# A nanobody against a Paenibacillus DUF1433 protein

The starting design was a nanobody (VHH) with an aromatic-rich CDR1 and an acidic CDR3. It could not be placed with confidence on its target, a DUF1433 domain-containing protein from Paenibacillus. All structures and binding outcomes here were computed, and none was measured experimentally.

Target sequence: MNKDEDAELISKAKTTAVQYLKEKYKLDVEITYAKKMPTYVNSKIDLRGHVIGHEKQEFSISVDYTTQKASGLGINPELEKVLIQNGTYPNTQNHLDK

Starting nanobody: QVQLVESGGGLVQPGGSLRLSCAASGRTFFIFYLNWVRQPPGKGLEWVSGIYINDGDTTYADSVEGRFTIIRDNDKKMVYLQMTSLKTEDTAVYYCARTNFDDDDFDYEGQGTQVTVSS

Modelled complex:
């Protein structure tokens, strides 16, 4: 349980998430919150942030720190409109809230 | 803003099965990860399972893996916990909860649903 190792995992996860969102969705983002899940839950770091210069265009995403795979992207309505306009997001529903 | 209501608990014999339900309502757009947690009699909260709503990725506590399955139905705004091979140590009040990233805790608002595993 090395706190320096957790900080390094979080830093790497932030980099992974920024690169993923840039490459897949053409977004330049800022990470504003990062939390490493307890090991007994999963091996993920949960992240929140927004598009640089557009604080209301918010997202949540997870990075698995053992594989560096990003997953579980969630976006709010403001960001969804941008992604649809950019042609980088299929018109799919968030099924829990319409 | 968001309400989570549990149901489906009951009395069951060891080895039996139950399905718990979590009904979500209100503004659910920003729920990305939903948990089942439980409180055994006289003990603190214990995390059981979680699911990422958007991609369905699941995680389980070691004590329930292979016996419990967390399931989503986004169209109905439901998450379920399918429990099989129940043991007396599974006796608890079960809650559906959001992960609270700001407080390192779980946000649950329902009364929970009692599961009792007894002969």
């Amino acid at each position: 349980m090395n706190k320096d190792e957790d900080a390094e995992l979080i830093s790497k996860a932030k980099t992974t998430a920024v690169q993923y969102l840039k490459e897949k969705y053409k977004l330049d983002v800022e990470i504003t919150y990062a939390k490493k899940m307890p090991t007994y839950v999963n091996s993920k770091i949960d992240l929140r942030g927004h598009v640089i210069g557009h604080e209301k265009q918010e997202f949540s995403i997870s990075v698995d720190y053992t594989t560096q795979k990003a997953s579980g992207l969630g976006i709010n309505p403001e960001l969804e409109k941008v992604l649809i306009q950019n042609g980088t997001y299929p018109n799919t529903q968030n099924h829990l809230d319409k | 803003q968001v309400q989570l209501v549990e149901s489906g608990g009951g009395l069951v014999q060891p080895g039996g099965s139950l399905r718990l339900s979590c009904a979500a309502s209100g503004r659910t757009f920003f729920i990305f990860y939903l948990n089942w947690v439980r409180q055994p009699p006289g003990k603190g909260l214990e995390w059981v399972s979680g699911i990422y709503i958007n991609d369905g990725d699941t995680t389980y506590a070691d004590s329930v893996e292979g016996r419990f399955t967390i399931i989503r139905d986004n169209d109905k705004k439901m998450v379920y916990l399918q429990m099989t091979s129940l043991k007396t140590e599974d006796t608890a009040v079960y809650y559906c909860a959001r992960t609270n990233f700001d407080d390192d805790d779980f946000d649950y608002e329902g009364q929970g649903t009692q599961v009792t595993v007894s002969s």

Each design added substitutions to the template, meaning the best design up to that point. Numbering runs sequentially along each chain and follows no antibody scheme.

## CDR2 and the neighbouring loops

Tyr52Asn, in CDR2, lowered predicted affinity. It exchanged a broad aromatic ring for a short amide, but neither version had a reliable pose, so the loss could not be traced to a contact.

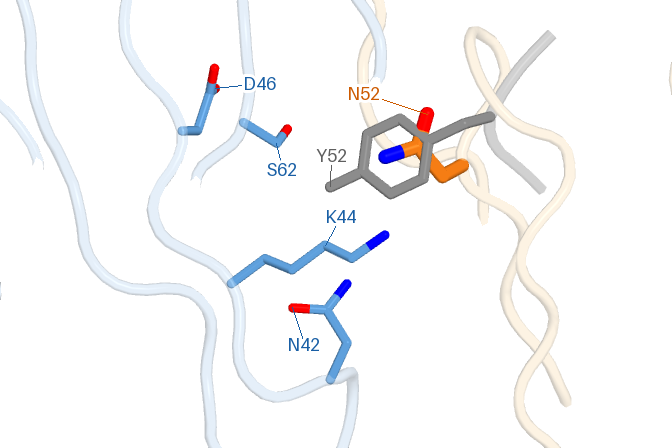
Tyr52Asn, with the old side chain in gray, the new one in orange, and target Asn42, Lys44, Asp46 and Ser62 in blue. Only one of the repeated predictions is pictured each time, with dashes for its possible hydrogen bonds; the description keeps to bonds found in a majority of the models.

Asp55Gly + Phe101Tyr also scored below the starting design. The pair removed a charge from CDR2 and added a hydroxyl in CDR3. The placement remained uncertain, and neither substitution could be blamed individually.

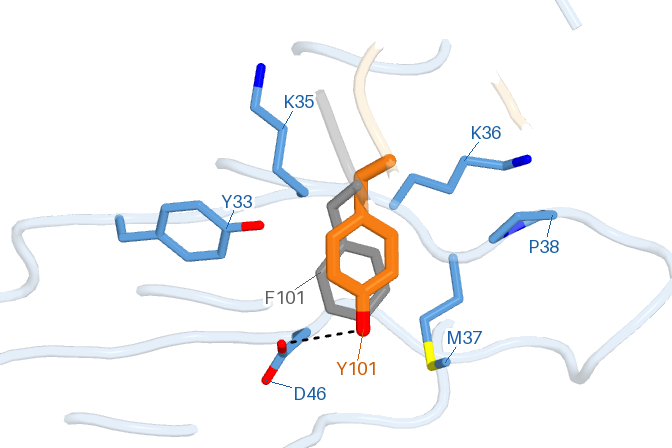
Phe101Tyr, with the old binder laid onto the new pose, beside target Tyr33, Lys35, Met37 and Asp46.

Phe29Glu, in CDR1, gave a poorer predicted binder. Replacing a ring with a carboxylate may have removed useful hydrophobic surface, although there was no dependable pose to check this against.

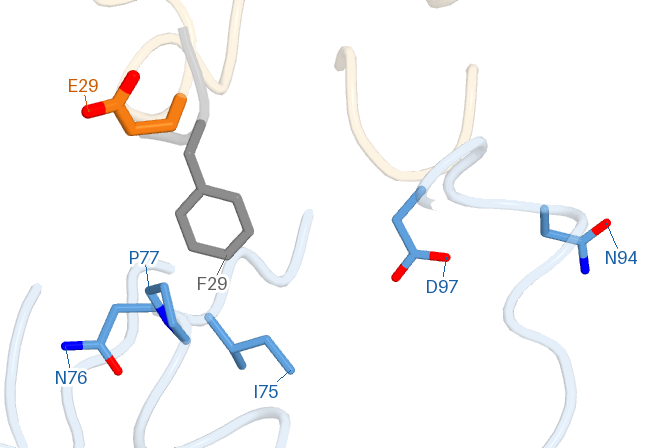
Phe29Glu with target Ile75, Asn76, Pro77, Asn94 and Asp97.

With Ile53Trp, in CDR2, predicted affinity rose, and this design became the template. The nanobody now sat definitely enough for contacts to be read, yet Trp53 itself made no consistent contact with the target. The indole may have acted indirectly, by shaping its loop.

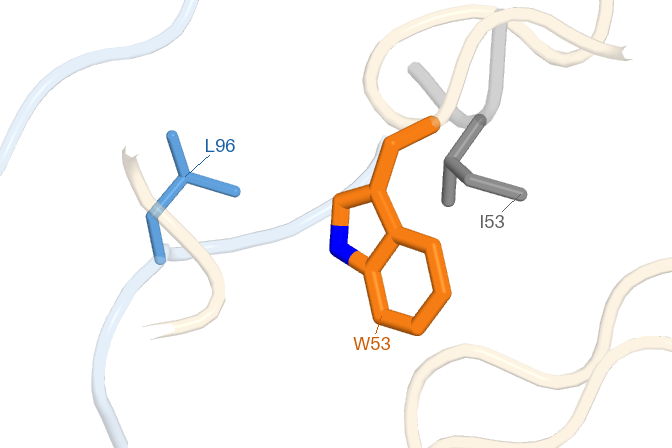
Ile53Trp with target Leu96.

Asp55Glu brought a large predicted loss. In the template, the binder's Asp55 rested against target Gly72, whereas with glutamate the pose became uncertain again. The charge was unchanged, which suggested that side-chain length or loop geometry mattered here.

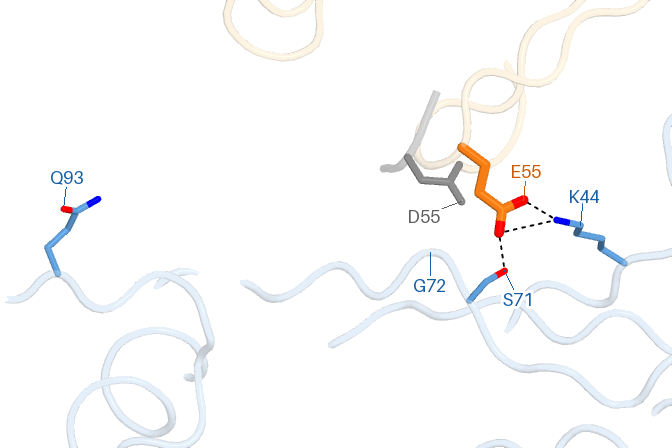
Asp55Glu with target Lys44, Ser71, Gly72 and Gln93.

The Phe106Leu design, altered in CDR3, was expected to be a weaker binder. Phe106 had lain against target Tyr40, and leucine found no lasting partner. Hydrophobic character alone was apparently no substitute for the reach and flat face of the ring.

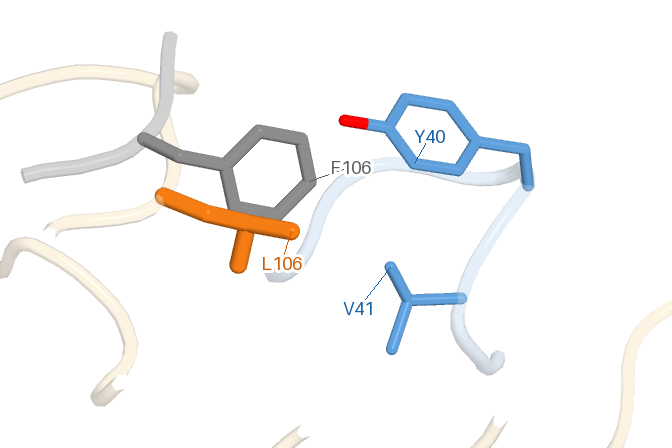
Phe106Leu with target Tyr40 and Val41.

## CDR1 and the target's sheet

Tyr33Phe, at the end of CDR1, produced a predicted gain and was carried forward with Trp53. Both rings nestled against target Met37 and Val41, nonpolar neighbours that plausibly suited a ring without a hydroxyl. Other contacts shifted too. The binder's Phe32 left target Leu47 and Arg48 and picked up Ile61, its Thr59 gained packing against target Val41, and its Thr99 moved from target Met37 to Lys35.

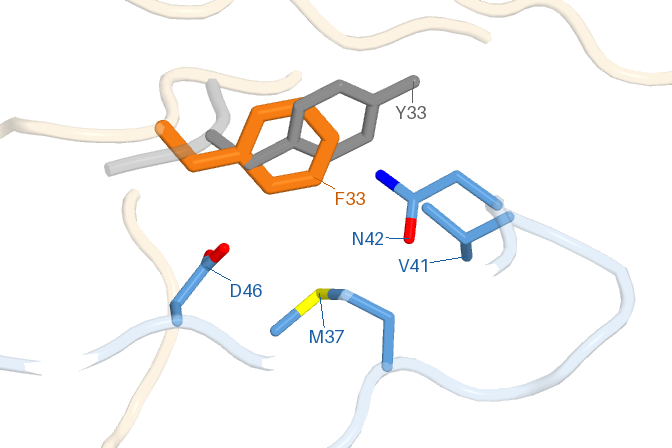
Tyr33Phe with target Met37, Val41, Asn42 and Asp46.

Gly26Ser + Phe32Gly left predicted affinity about level, and the template stayed. Position 26 had only grazed target Asp97, but removing Phe32 gave up packing across target Asp46, Ser60, Ile61 and Ser62. The binder's Phe29 also left target Glu58 and Phe59, and its Thr59 lost a hydrogen bond to the backbone of target Val41. New contacts, from binder Phe30 to target Ser60 and binder Thr99 to target Met37, may have compensated.

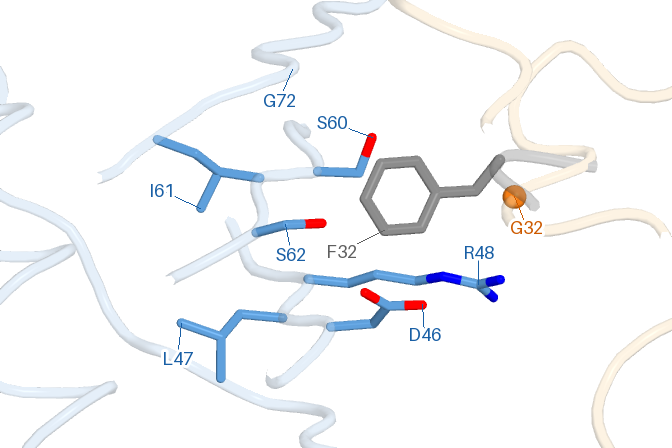
Phe32Gly with target Asp46, Arg48, Ser60, Ile61 and Ser62.

Phe30Leu scored about the same as the template and was not kept. Ring and branched chain alike only brushed target Arg48, so there was probably little to gain or lose.

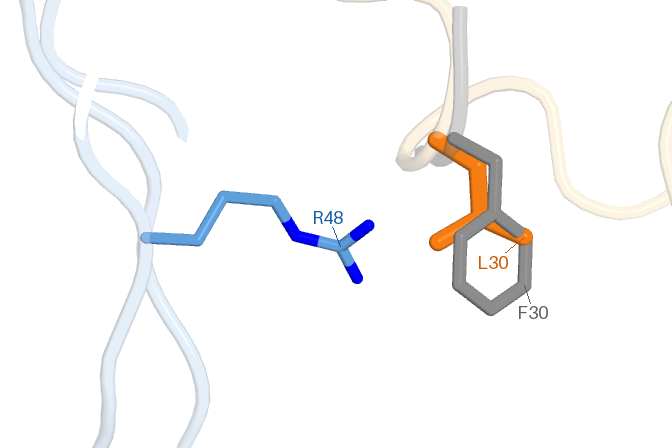
Phe30Leu with target Arg48.

Arg27Lys likewise made no appreciable difference to predicted binding and was left behind. It preserved the positive charge at a CDR1 position where neither side chain engaged the target steadily.

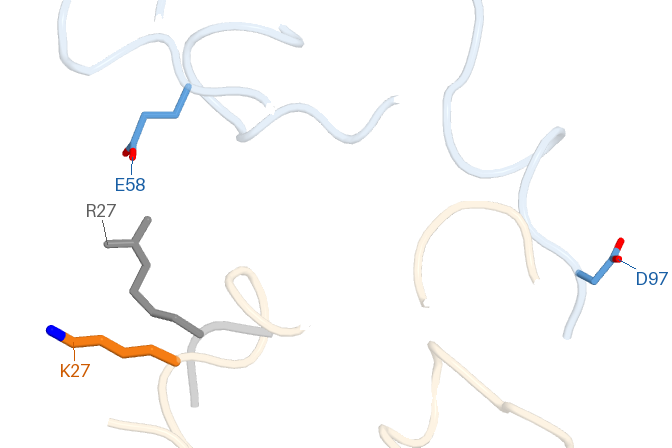
Arg27Lys with target Glu58 and Asp97.

## Around target Gly72, Val41 and Lys44

Predicted affinity fell sharply with Asp55Tyr. The tyrosine still lay against target Gly72 and even added a hydrogen bond to Ser62. However, the binder's neighbouring Asn54 lost both its packing on Gly72 and its hydrogen bond to that residue's backbone, while binder Phe32 lost target Ile61. Together with the glutamate result, this suggested that a larger residue at 55 disturbed the close approach of CDR2 to the target's main chain.

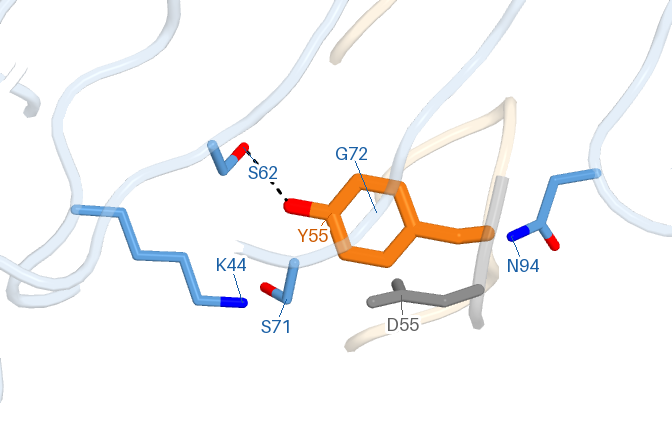
Asp55Tyr with target Lys44, Ser62, Ser71 and Gly72.

Phe33Arg made a far poorer predicted binder. The ring had covered target Met37 and Val41, and with arginine the nanobody could no longer be placed reliably. Burying a charge against those side chains would be costly, consistent with the least polar of the residues tried, phenylalanine, faring best.

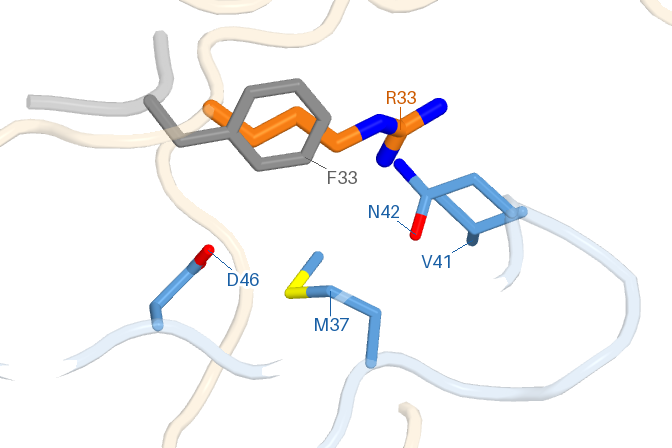
Phe33Arg with target Met37, Val41, Asn42 and Asp46.

Asp57Trp, in CDR2, scored far below the template. The aspartate had formed a salt bridge with target Lys44, which a neutral indole could not replace, and no trustworthy pose remained. The lost charge, the added bulk or both could have been responsible.

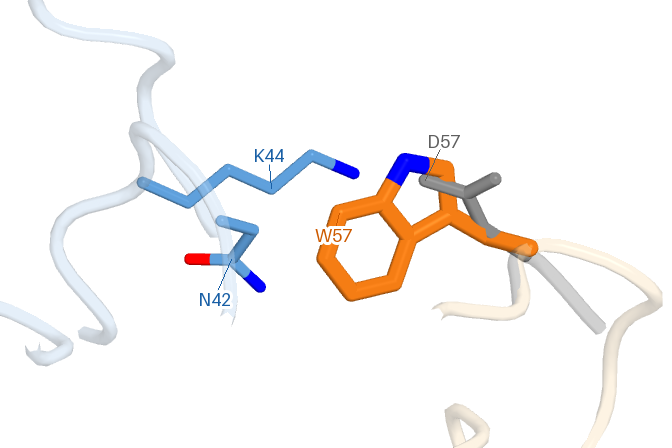
Asp57Trp, with the variant laid onto the earlier design's pose, beside target Asn42 and Lys44.

## CDR1 and the base of CDR3

Phe32Pro + Thr99Ile raised predicted affinity, and both substitutions entered the template. Where Thr99 had packed only against target Lys35, isoleucine also reached Met37 and Pro38, a surface suited to a nonpolar branched side chain. Pro32 gave up the ring's broad footprint on the sheet and merely skimmed target Ser60. Further along CDR3, Asp104 gained contact with target Pro38, while Phe101 came away from target Asp46 and Arg48.

The extra packing at 99 was an attractive explanation, especially as Phe32 had seemed dispensable in the glycine design. But proline could also have stiffened CDR1, and neither substitution was tried alone.

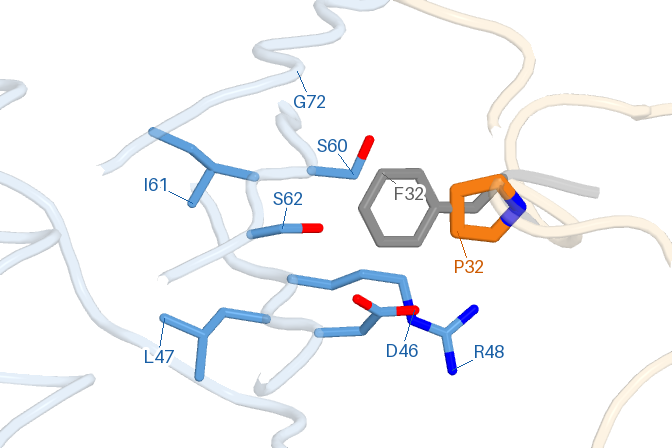
Phe32Pro with target Asp46, Arg48, Ser60, Ile61 and Ser62.

## The flank and tip of CDR2

Thr59Trp, on the strand leaving CDR2, left predicted affinity essentially unchanged, so threonine stayed. Thr59 had packed against target Val41 and hydrogen-bonded to its backbone, whereas tryptophan leaned on target Asn42 and Lys44. This looked like an even trade at a position with room to spare.

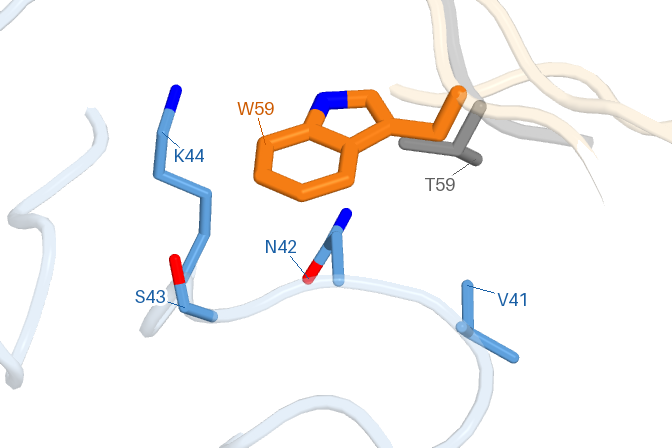
Thr59Trp with target Val41, Asn42, Ser43 and Lys44.

Asn54Arg was a predicted loss. Asparagine had hydrogen-bonded to target Ser60 and the Gly72 backbone while fitting against Gly72 and Leu73. Arginine reached instead to target Gly74 and Leu96, and that packing apparently did not repay the lost hydrogen bonds.

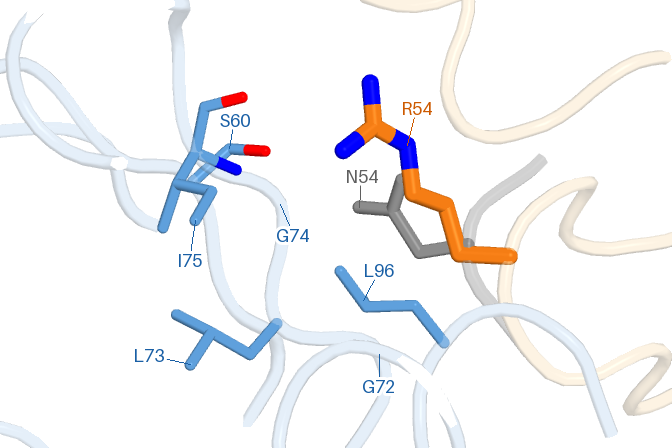
Asn54Arg with target Ser60, Gly72, Leu73, Gly74 and Leu96.

## The interface as a whole

The best design was Phe32Pro + Tyr33Phe + Ile53Trp + Thr99Ile. It was expected to be a far stronger binder than the start, although its interface was modelled with only moderate confidence.

Final nanobody: QVQLVESGGGLVQPGGSLRLSCAASGRTFFIPFLNWVRQPPGKGLEWVSGIYWNDGDTTYADSVEGRFTIIRDNDKKMVYLQMTSLKTEDTAVYYCARINFDDDDFDYEGQGTQVTVSS

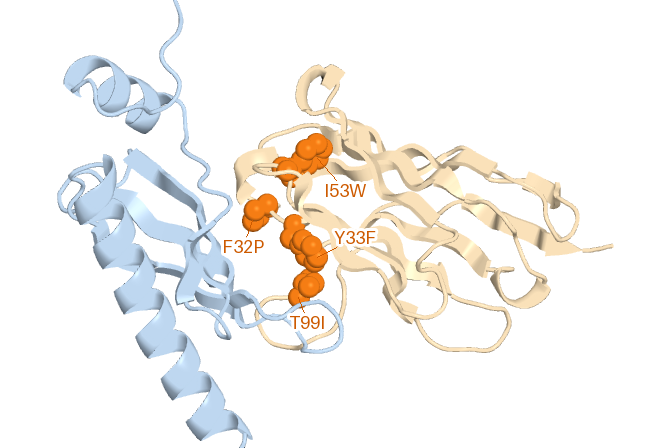
The final complex, with the target in pale blue, the binder in pale orange and the side chains that differ from the start as orange spheres.

In this model, the target's loop from Met37 to Val41 provided a largely nonpolar seat for the binder's Phe33, Ile99 and framework Trp47. Elsewhere, binder Phe29 lay against target Glu58, Phe59 and Ile75. CDR2 supplied much of the polar recognition, including hydrogen bonds from Tyr52 to target Asn42 and Asp46, and from both Asn54 and Asp55 to the backbone of target Gly72. CDR3 held target Lys35 through backbone hydrogen bonds from Asn100 and Asp103 and a salt bridge from Asp104, while its Phe101 met the target's Tyr33.

The predictions therefore favored a binder that covered the target's nonpolar loop with phenylalanine at 33 and isoleucine at 99, the latter tested only alongside Pro32. They favored aromatic residues at binder positions 29, 52 and 106, and tryptophan at 53 for reasons the contacts did not reveal. In CDR2 they preferred short polar side chains, with Asn54 and Asp55 against the target's backbone and Asp57 opposite target Lys44. Binder positions 27, 30 and 59 tolerated the substitutions tried without benefiting. The changes they disfavored most were arginine at 33, a longer or bulkier side chain at 55, and a large neutral ring in place of the acid at 57.